The surface of Sarcotoxin II-1 covered by this 76-residue minibinder consisted of an exposed strand edge and a patch rich in aromatic side chains. The binder's third strand paired with the edge, and its helix lay across the patch. All structures and outcomes came from computational prediction, with nothing measured in a laboratory.

Target sequence: QKLPVPIPPPSNPPVAVLQNSVATNSKGGQDVSVKLSATNLGNNHVQPIAEVFAEGNTKGGNVLRGATVGVQGHGLGASVTKTQTDTKIKGLDFQPQLSSSTLALQGDRLGASISRDVNRGVSDTFTKSVSANVFRNDNHNLDATVFRSDVRQNNGFNFQKTGGMLDYSHANGHGLNAGLTHFSGIGNQANVGGSSTLFKSNDGSLSLKANAGGSQWLSGPFSNQRDYNVGLSLTHHGCG

Starting binder sequence: KKFSKKEKLEYFREYLKVEEEQQEQQQERQFRSASESFVRSMKDGDNSLFFAFSVKKKKKGGKPNTYTIEIYARWR

The two are predicted to dock like this:
């Protein structure tokens, strides 16, 4: 998703905007999603960005929280985002704590980021990426990304991931993606995926979406191993 | 530290398992955070099936609820 540079109206004072949702969970507690954003902090040339957000359940479970600060102006943007996800759901075996820190630069057709992802007790990963919007019109969008990740694991086995991906989307709710990743000392893996909106009712209240994808190792000890997936999602809501 | 060919394979499989579990947890979190949800997953070796149904209810007001059914299958 692109970060356009809004030019705020000069007539309004700065304000904070709160967006939230709260719903009772049948298993107890309340499911909460909260986002507090500062608006209208700047002028026609430089608009600061500040927001904090959280989502999760008050009695436990996975909790995501984070904050972003940055600036934008003249079709360019820069931001720093920090997120943390904790897991407190009984019955799930996965490690509970993942944090991510990201510095991002964004233009109309180019973007770059660096990030550090820490899975506590497991790994520490540093990623650099560059993205470009290669093609865009009213119906089609094609993005390309190249990246490098340095993965350091607590067991001492470290490696790098380098690669790229292409992401195509159509305005009617269809998409295709493909990627190729080199894992240092292991081999290469290719992946492809697609999605489609198969049906949407006239009032927009009912939609059916499908997705499918797969991956294959192209070299190394896993060569020719494949993984496939498919999914369907049916959604009904009254506010289309 | 140098790792043998077998050690590299073992530790890389552990890495892949952790990444898969993170993806599964993210998907399940989406549905379990809804107002009412039913989530079922089944695994048989490297194959898995995920089924979820959720209802997102408004706190107060006149807007109708959102119902979602999702089925997702993976296999190797």
């Amino acid at each position: 998703q692109k970060l356009p540079v809004p030019i705020p109206p000069p007539s309004n004072p700065p304000v904070a905007v709160l967006q939230n949702s709260v719903a009772t969970n049948s298993k107890g507690g309340q499911d909460v999603s909260v986002k507090l954003s500062a608006t209208n902090l700047g002028n026609n040339h430089v608009q600061p960005i500040a927001e904090v957000f959280a989502e999760g359940n008050t009695k436990g479970g996975n909790v995501l929280r984070g904050a972003t600060v940055g600036v934008q102006g003249h079709g360019l943007g820069a931001s720093v985002t920090k997120t943390q996800t904790d897991t407190k759901i009984k019955g799930l075996d996965f490690q509970p704590q993942l944090s991510s820190s990201t510095l991002a630069l964004q233009g109309d057709r180019l973007g770059a980021s660096i990030s550090r992802d820490v899975n506590r007790g497991v790994s520490d990963t540093f990623t650099k990426s560059v993205s470009a919007n290669v093609f865009r019109n009213d119906n089609h969008n094609l993005d390309a990304t190249v990246f490098r990740s340095d993965v350091r694991q607590n067991n001492g086995f470290n490696f790098q991931k380098t690669g790229g991906m292409l992401d195509y989307s159509h305005a009617n709710g269809h998409g295709l993606n493909a990627g190729l990743t080199h894992f240092s000392g292991i081999g290469n893996q290719a992946n492809v995926g697609g999605s489609s909106t198969l049906f949407k009712s006239n009032d927009g209240s009912l939609s059916l979406k499908a997705n499918a994808g797969g991956s294959q190792w192209l070299s190394g000890p896993f060569s020719n191993q494949r993984d496939y997936n498919v999914g369907l999602s049916l959604t009904h809501h009254g506010c289309g | 530290k140098k790792f043998s060919k077998k050690e590299k394979l073992e530790y890389f499989r552990e890495y892949l398992k952790v990444e898969e579990e993170q993806q599964e947890q993210q998907q399940e979190r989406q549905f379990r955070s809804a107002s009412e949800s039913f989530v079922r997953s089944m695994k048989d070796g490297d194959n898995s099936l995920f089924f979820a149904f959720s209802v997102k209810k408004k706190k107060k007001g006149g807007k109708p609820n959102t119902y979602t059914i999702e089925i997702y299958a993976r296999w190797r």

Each mutant was built on the best design so far, initially the starting binder, and compared with it. Residues belong to the binder unless assigned to the target.

The first change, p.Ser35Asp, replaced a first-strand serine that rested against target Ala23. For this mutant, predicted binding was steady. The aspartate only grazed target residues Ala23 to Ser26, apparently finding no firm partner for its carboxylate, and was not kept.

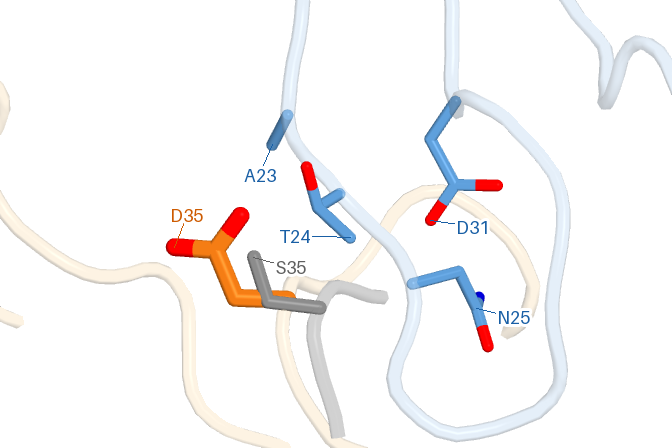
The p.Ser35Asp site, with the old side chain in gray, the new one in orange and target Ala23, Thr24, Asn25 and Asp31 in blue. In every panel, a dashed line is a polar contact in that particular model; the text counts only contacts that most of the models share.

In the third strand, p.Tyr67Ile altered a residue whose backbone hydrogen-bonded to that of target His236. The computed result was unaltered binding. Isoleucine made the same bond, which needs no aromatic ring, and tyrosine was retained.

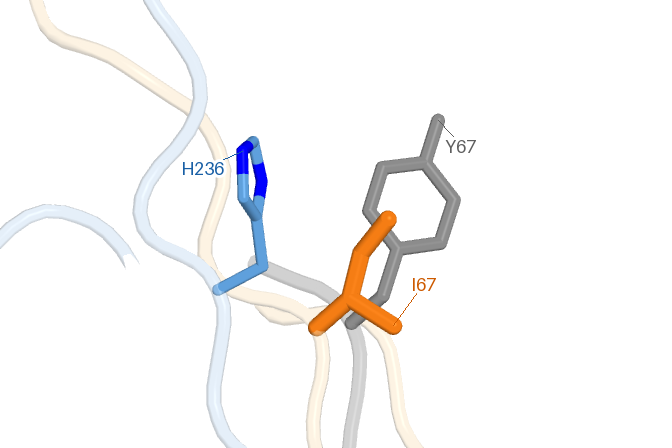
The p.Tyr67Ile site beside target His236.

Further along, p.Ile69Tyr enlarged a residue paired through its backbone with target Leu234. The predicted outcome, against the best design so far, was a loss. The pairing survived, but Pro64 lost contact with target Gly238, as did Tyr72 and Trp75 with target Asn229. The bulkier ring may have unsettled the strand, and it was rejected.

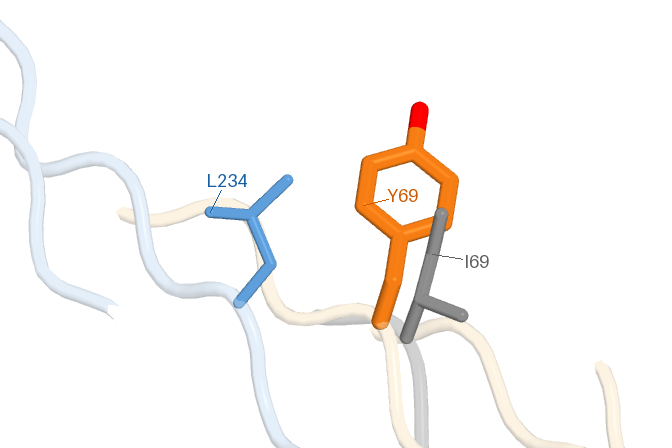
The p.Ile69Tyr site beside target Leu234.

The change p.Lys59Phe replaced a second-strand lysine with no lasting target contact. In this mutant, the modelled association was about as strong as before. The binder adopted a different pose, in which Phe59 lay against target Tyr228 and paired with its backbone. That arrangement seemed to offer no net advantage, so lysine stayed.

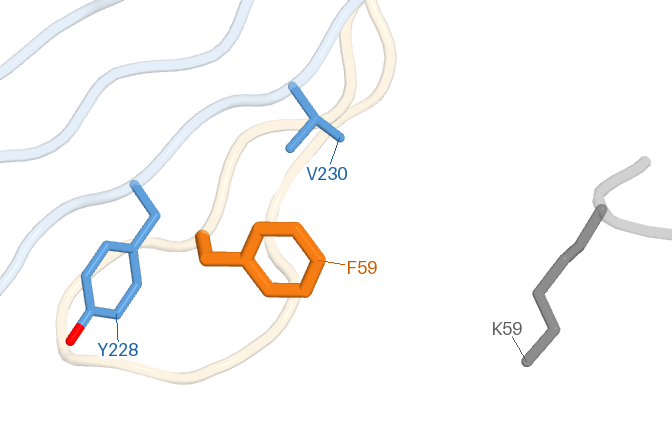
The p.Lys59Phe site with target Tyr228 and Val230, the old binder overlaid on the new pose.

On the helix, p.Glu28Tyr replaced another residue without a steady partner. Relative to the best design so far, it did not appreciably alter predicted binding. Tyr28 reached target Leu92, but losses elsewhere, including the salt bridge from Arg74 to target Asp227, may have offset this. The change was set aside.

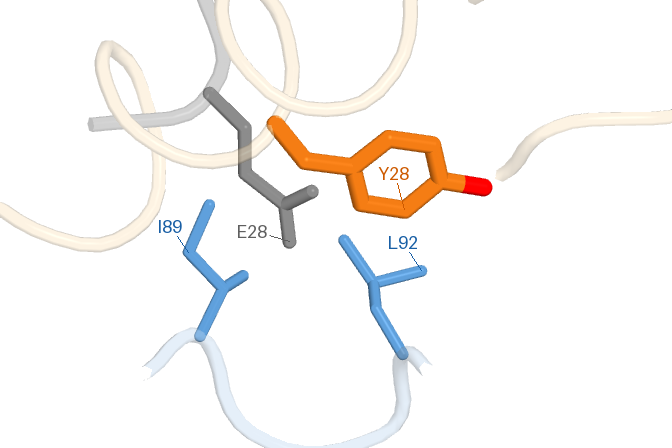
The p.Glu28Tyr site with target Ile89 and Leu92.

Next, p.Pro64Val replaced a third-strand proline that leaned on target Gly238. For this change, predicted binding held level. Valine only brushed target Gly238 and Gly240, suggesting that the proline's contact contributed little. The design stayed as it was.

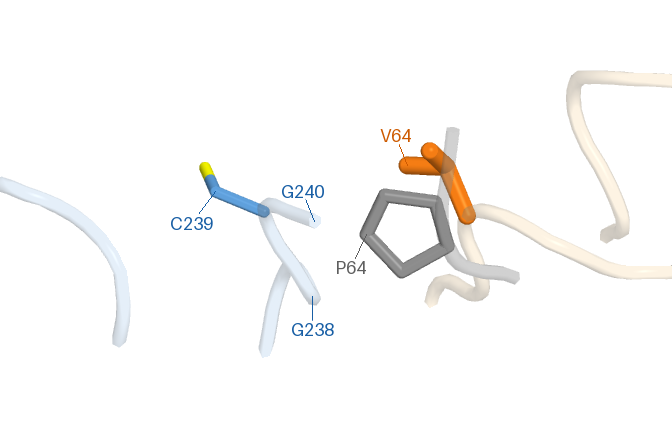
The p.Pro64Val site with target Gly238, Cys239 and Gly240.

The change p.Tyr72Lys exchanged a third-strand ring lying against target Asn229 for a flexible, charged chain. The computed result was far weaker binding. The binder could no longer be placed reliably, so no new contacts could be read. The flat ring probably supported the interface or the strand itself in a way that lysine could not, and it was retained.

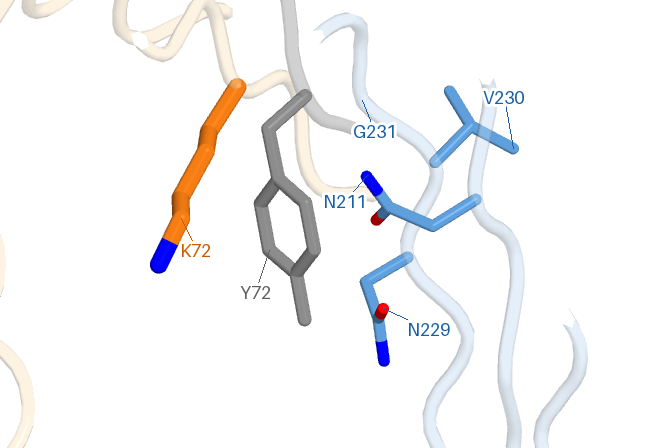
The p.Tyr72Lys site with target Asn211, Asn229, Val230 and Gly231.

One mutant combined p.Tyr11His, p.Val18Phe and p.Glu70Ile. On the helix, Tyr11 had touched target Asn155 and Phe157, and Val18 target Phe94; on the third strand, Glu70 had skimmed target Leu232 and Ser233. The predicted outcome was a loss. His11 stayed against target Phe157 and hydrogen-bonded to target Asn155, Phe18 met target Asn119 instead, and Ile70 remained peripheral. Trading a nonpolar partner for a polar one at position 18 may have hurt, but no change was isolated, and all three were dropped.

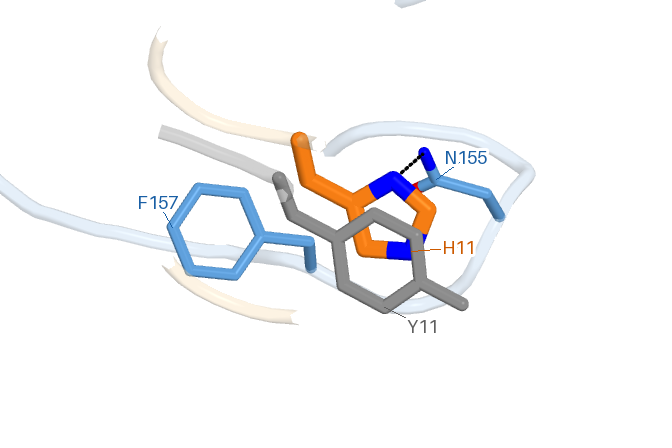
The p.Tyr11His site with target Asn155 and Phe157.

Another joined p.Glu24Phe in the helix and p.Leu49Phe in the second strand, neither site in steady contact, with p.Tyr72Gln, which removed the ring from target Asn229. In this mutant, the modelled association was far weaker than in the best design so far. No trustworthy arrangement emerged, and the set was discarded. The earlier lysine result made the loss of Tyr72 a plausible cause, although either phenylalanine could have contributed.

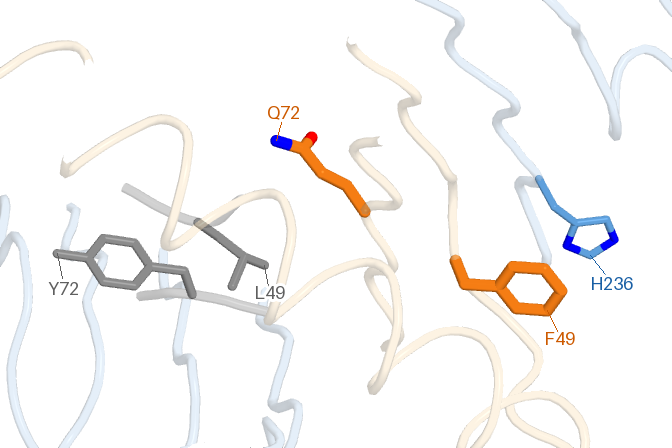
The p.Tyr72Gln and p.Leu49Phe sites with target His236, the old binder overlaid on the new pose.

The changes p.Lys8Trp, p.Tyr15Gln and p.Trp75Asn also came together. On the helix, Lys8 had touched target Phe157, while Tyr15 had touched target Gln153 and Phe159 and hydrogen-bonded to target Lys161. Third-strand Trp75 had paired with target Tyr228 and covered target residues Tyr228 to Val230. Relative to the best design so far, the trio greatly weakened the predicted association and was rejected. The pose was too uncertain to interpret. Stripping aromatic surface from both helix and strand was a likely cause, though the individual effects were unknown.

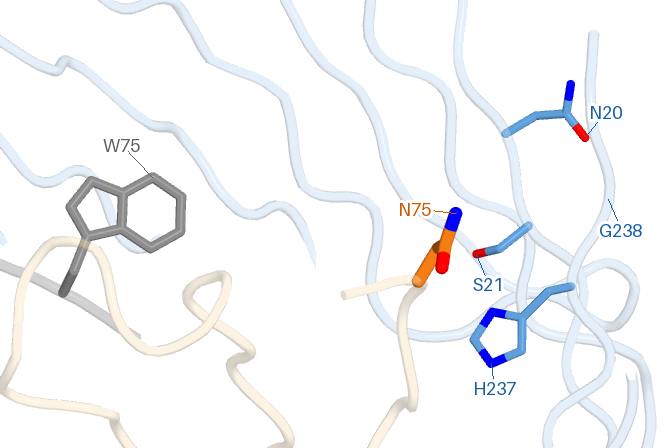
The p.Trp75Asn site with target Asn20, Ser21, His237 and Gly238, the old binder overlaid on the new pose.

In the second strand, p.Lys58Glu reversed the charge of a residue with no lasting target contact. For this mutant, predicted binding was far higher. Glu58 hydrogen-bonded to target Ser21 and lay against target Ser21 and Ala23. The backbones of Arg32 and Ala34 paired with target Ser26, and Leu16 met target Phe222, although Arg74 lost its salt bridge. A carboxylate accepts hydrogen bonds well, and within a run of lysines it may also have eased repulsion in the binder. This became the best design so far.

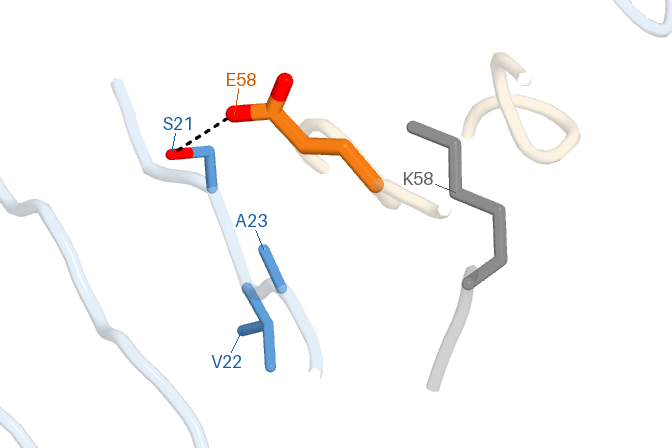
The p.Lys58Glu site with target Ser21, Val22 and Ala23, the old binder overlaid on the new pose.

On that background, p.Lys60His replaced a nearby lysine that grazed target Asn20 and Ser21. The computed result was essentially unchanged binding. His60 settled against target Ser21 while Glu58 lost its hold there, so one contact apparently displaced another. Lysine was retained.

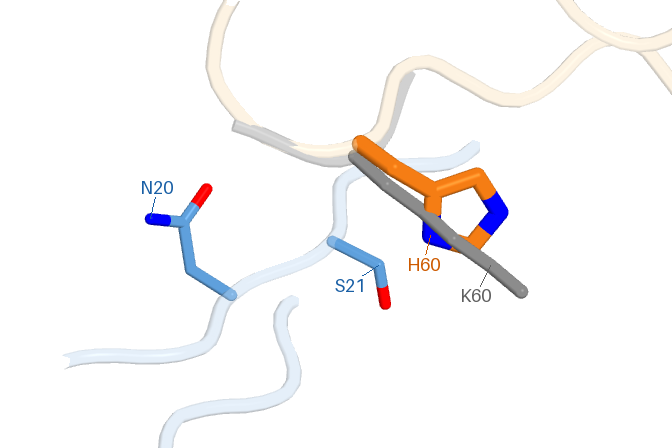
The p.Lys60His site with target Asn20 and Ser21.

The change p.Ser35Asp then recurred, with the serine now paired through its backbone to target Thr24. The predicted outcome, against the best design so far, was a slight gain. Asp35 had no steady partner and several bonds to target Ser26 disappeared, while Tyr15 regained a hydrogen bond to target Lys161 and Gln22 met target Leu98. These contacts did not clearly explain the gain. The change, neutral in the starting binder, was carried forward alongside Glu58.

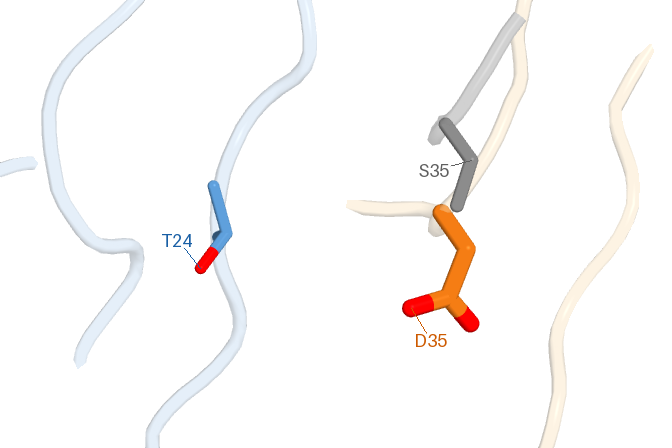
The p.Ser35Asp site beside target Thr24.

The next mutant carried p.Lys1Met, p.Ala73Ile and p.Arg74Ser. Terminal Lys1 had no steady contact; in the third strand, Ala73 had paired with target Val230 and Arg74 had touched target Asn229. In this mutant, the modelled association was about as strong as before. Met1 stayed free, Ile73 kept the pairing and added nonpolar contact with target Val230, and Ser74 still met target Asn229. Losses at Tyr15 and Gln22 may have balanced the extra packing, and the set was not kept.

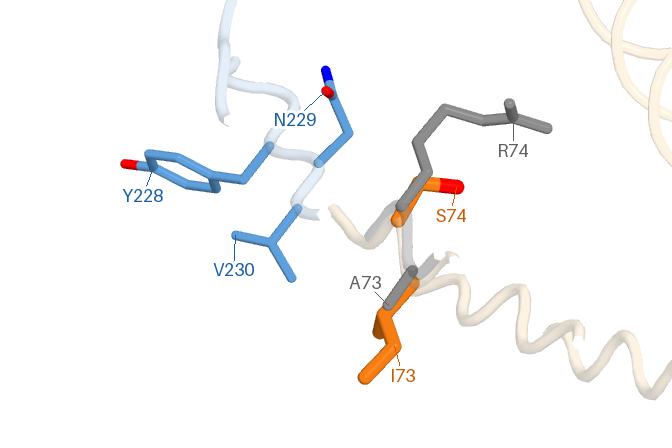
The p.Ala73Ile and p.Arg74Ser sites with target Tyr228, Asn229 and Val230.

Back on the helix, p.Leu9Ile reshaped a side chain resting on target Pro221 and Phe222. Relative to the best design so far, it left the predicted association about the same. Ile9 reached only the proline, suggesting that the contact with the aromatic ring was dispensable here. The change was not adopted from this mutant.

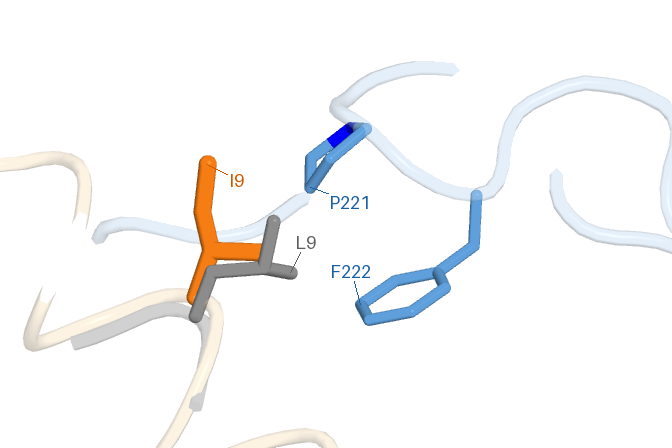
The p.Leu9Ile site with target Pro221 and Phe222.

A further mutant combined p.Leu9Ile with p.Gln27Leu and p.Glu70Asn. Leu9 had touched the same target pair, helical Gln27 had no steady partner, and Glu70 had skimmed target Leu232 and Ser233. For this combination, predicted binding was slightly higher. Ile9 again met only target Pro221, Leu27 stayed free, and Asn70 hydrogen-bonded to target Ser233; elsewhere, Asp35 gained hydrogen bonds to target Ser26. An amide suits a serine hydroxyl, and Ile9 alone had been neutral, so Asn70 was a plausible contributor, although its effect was not isolated. All three changes were kept.

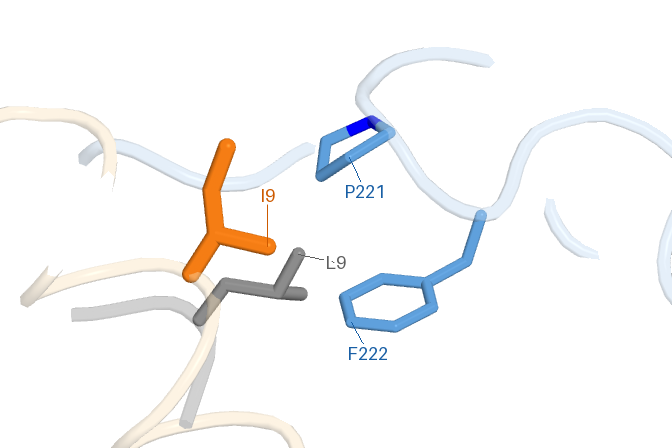
The p.Leu9Ile site in the combined mutant, with target Pro221 and Phe222.

The best design overall carried p.Leu9Ile, p.Gln27Leu, p.Ser35Asp, p.Lys58Glu and p.Glu70Asn. It was predicted to bind far better than the start, with a confidently modelled interface.

Final binder sequence: KKFSKKEKIEYFREYLKVEEEQQEQQLERQFRSADESFVRSMKDGDNSLFFAFSVKKEKKGGKPNTYTINIYARWR

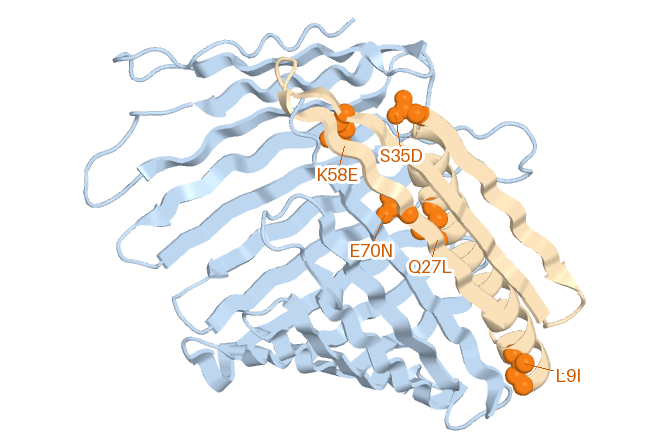
The final complex, with the target in pale blue, the binder in pale orange and side chains differing from the start as orange spheres.

Taken together, the predictions favored a strand whose backbone, from Asn65 to Trp75, paired with the target edge between Gly238 and Tyr228, with isoleucine at position 69 and aromatic Tyr72 against target Asn229. They also favored a helix offering aromatic and aliphatic side chains to the target's aromatic patch: Tyr11, Tyr15, Leu16 and Phe12, which was never varied but lay among target Phe157, Phe159, Phe183, Ile186, Trp217 and Phe222. Glutamate at position 58 gave the largest predicted gain, although its direct contacts did not persist in the final model. Aspartate at 35 helped slightly in its presence, and asparagine at 70 may have helped too. The predictions disfavored tyrosine at 69, replacing Tyr72 with a flexible polar chain, and the combinations that removed Tyr11 and Val18 or Lys8, Tyr15 and Trp75.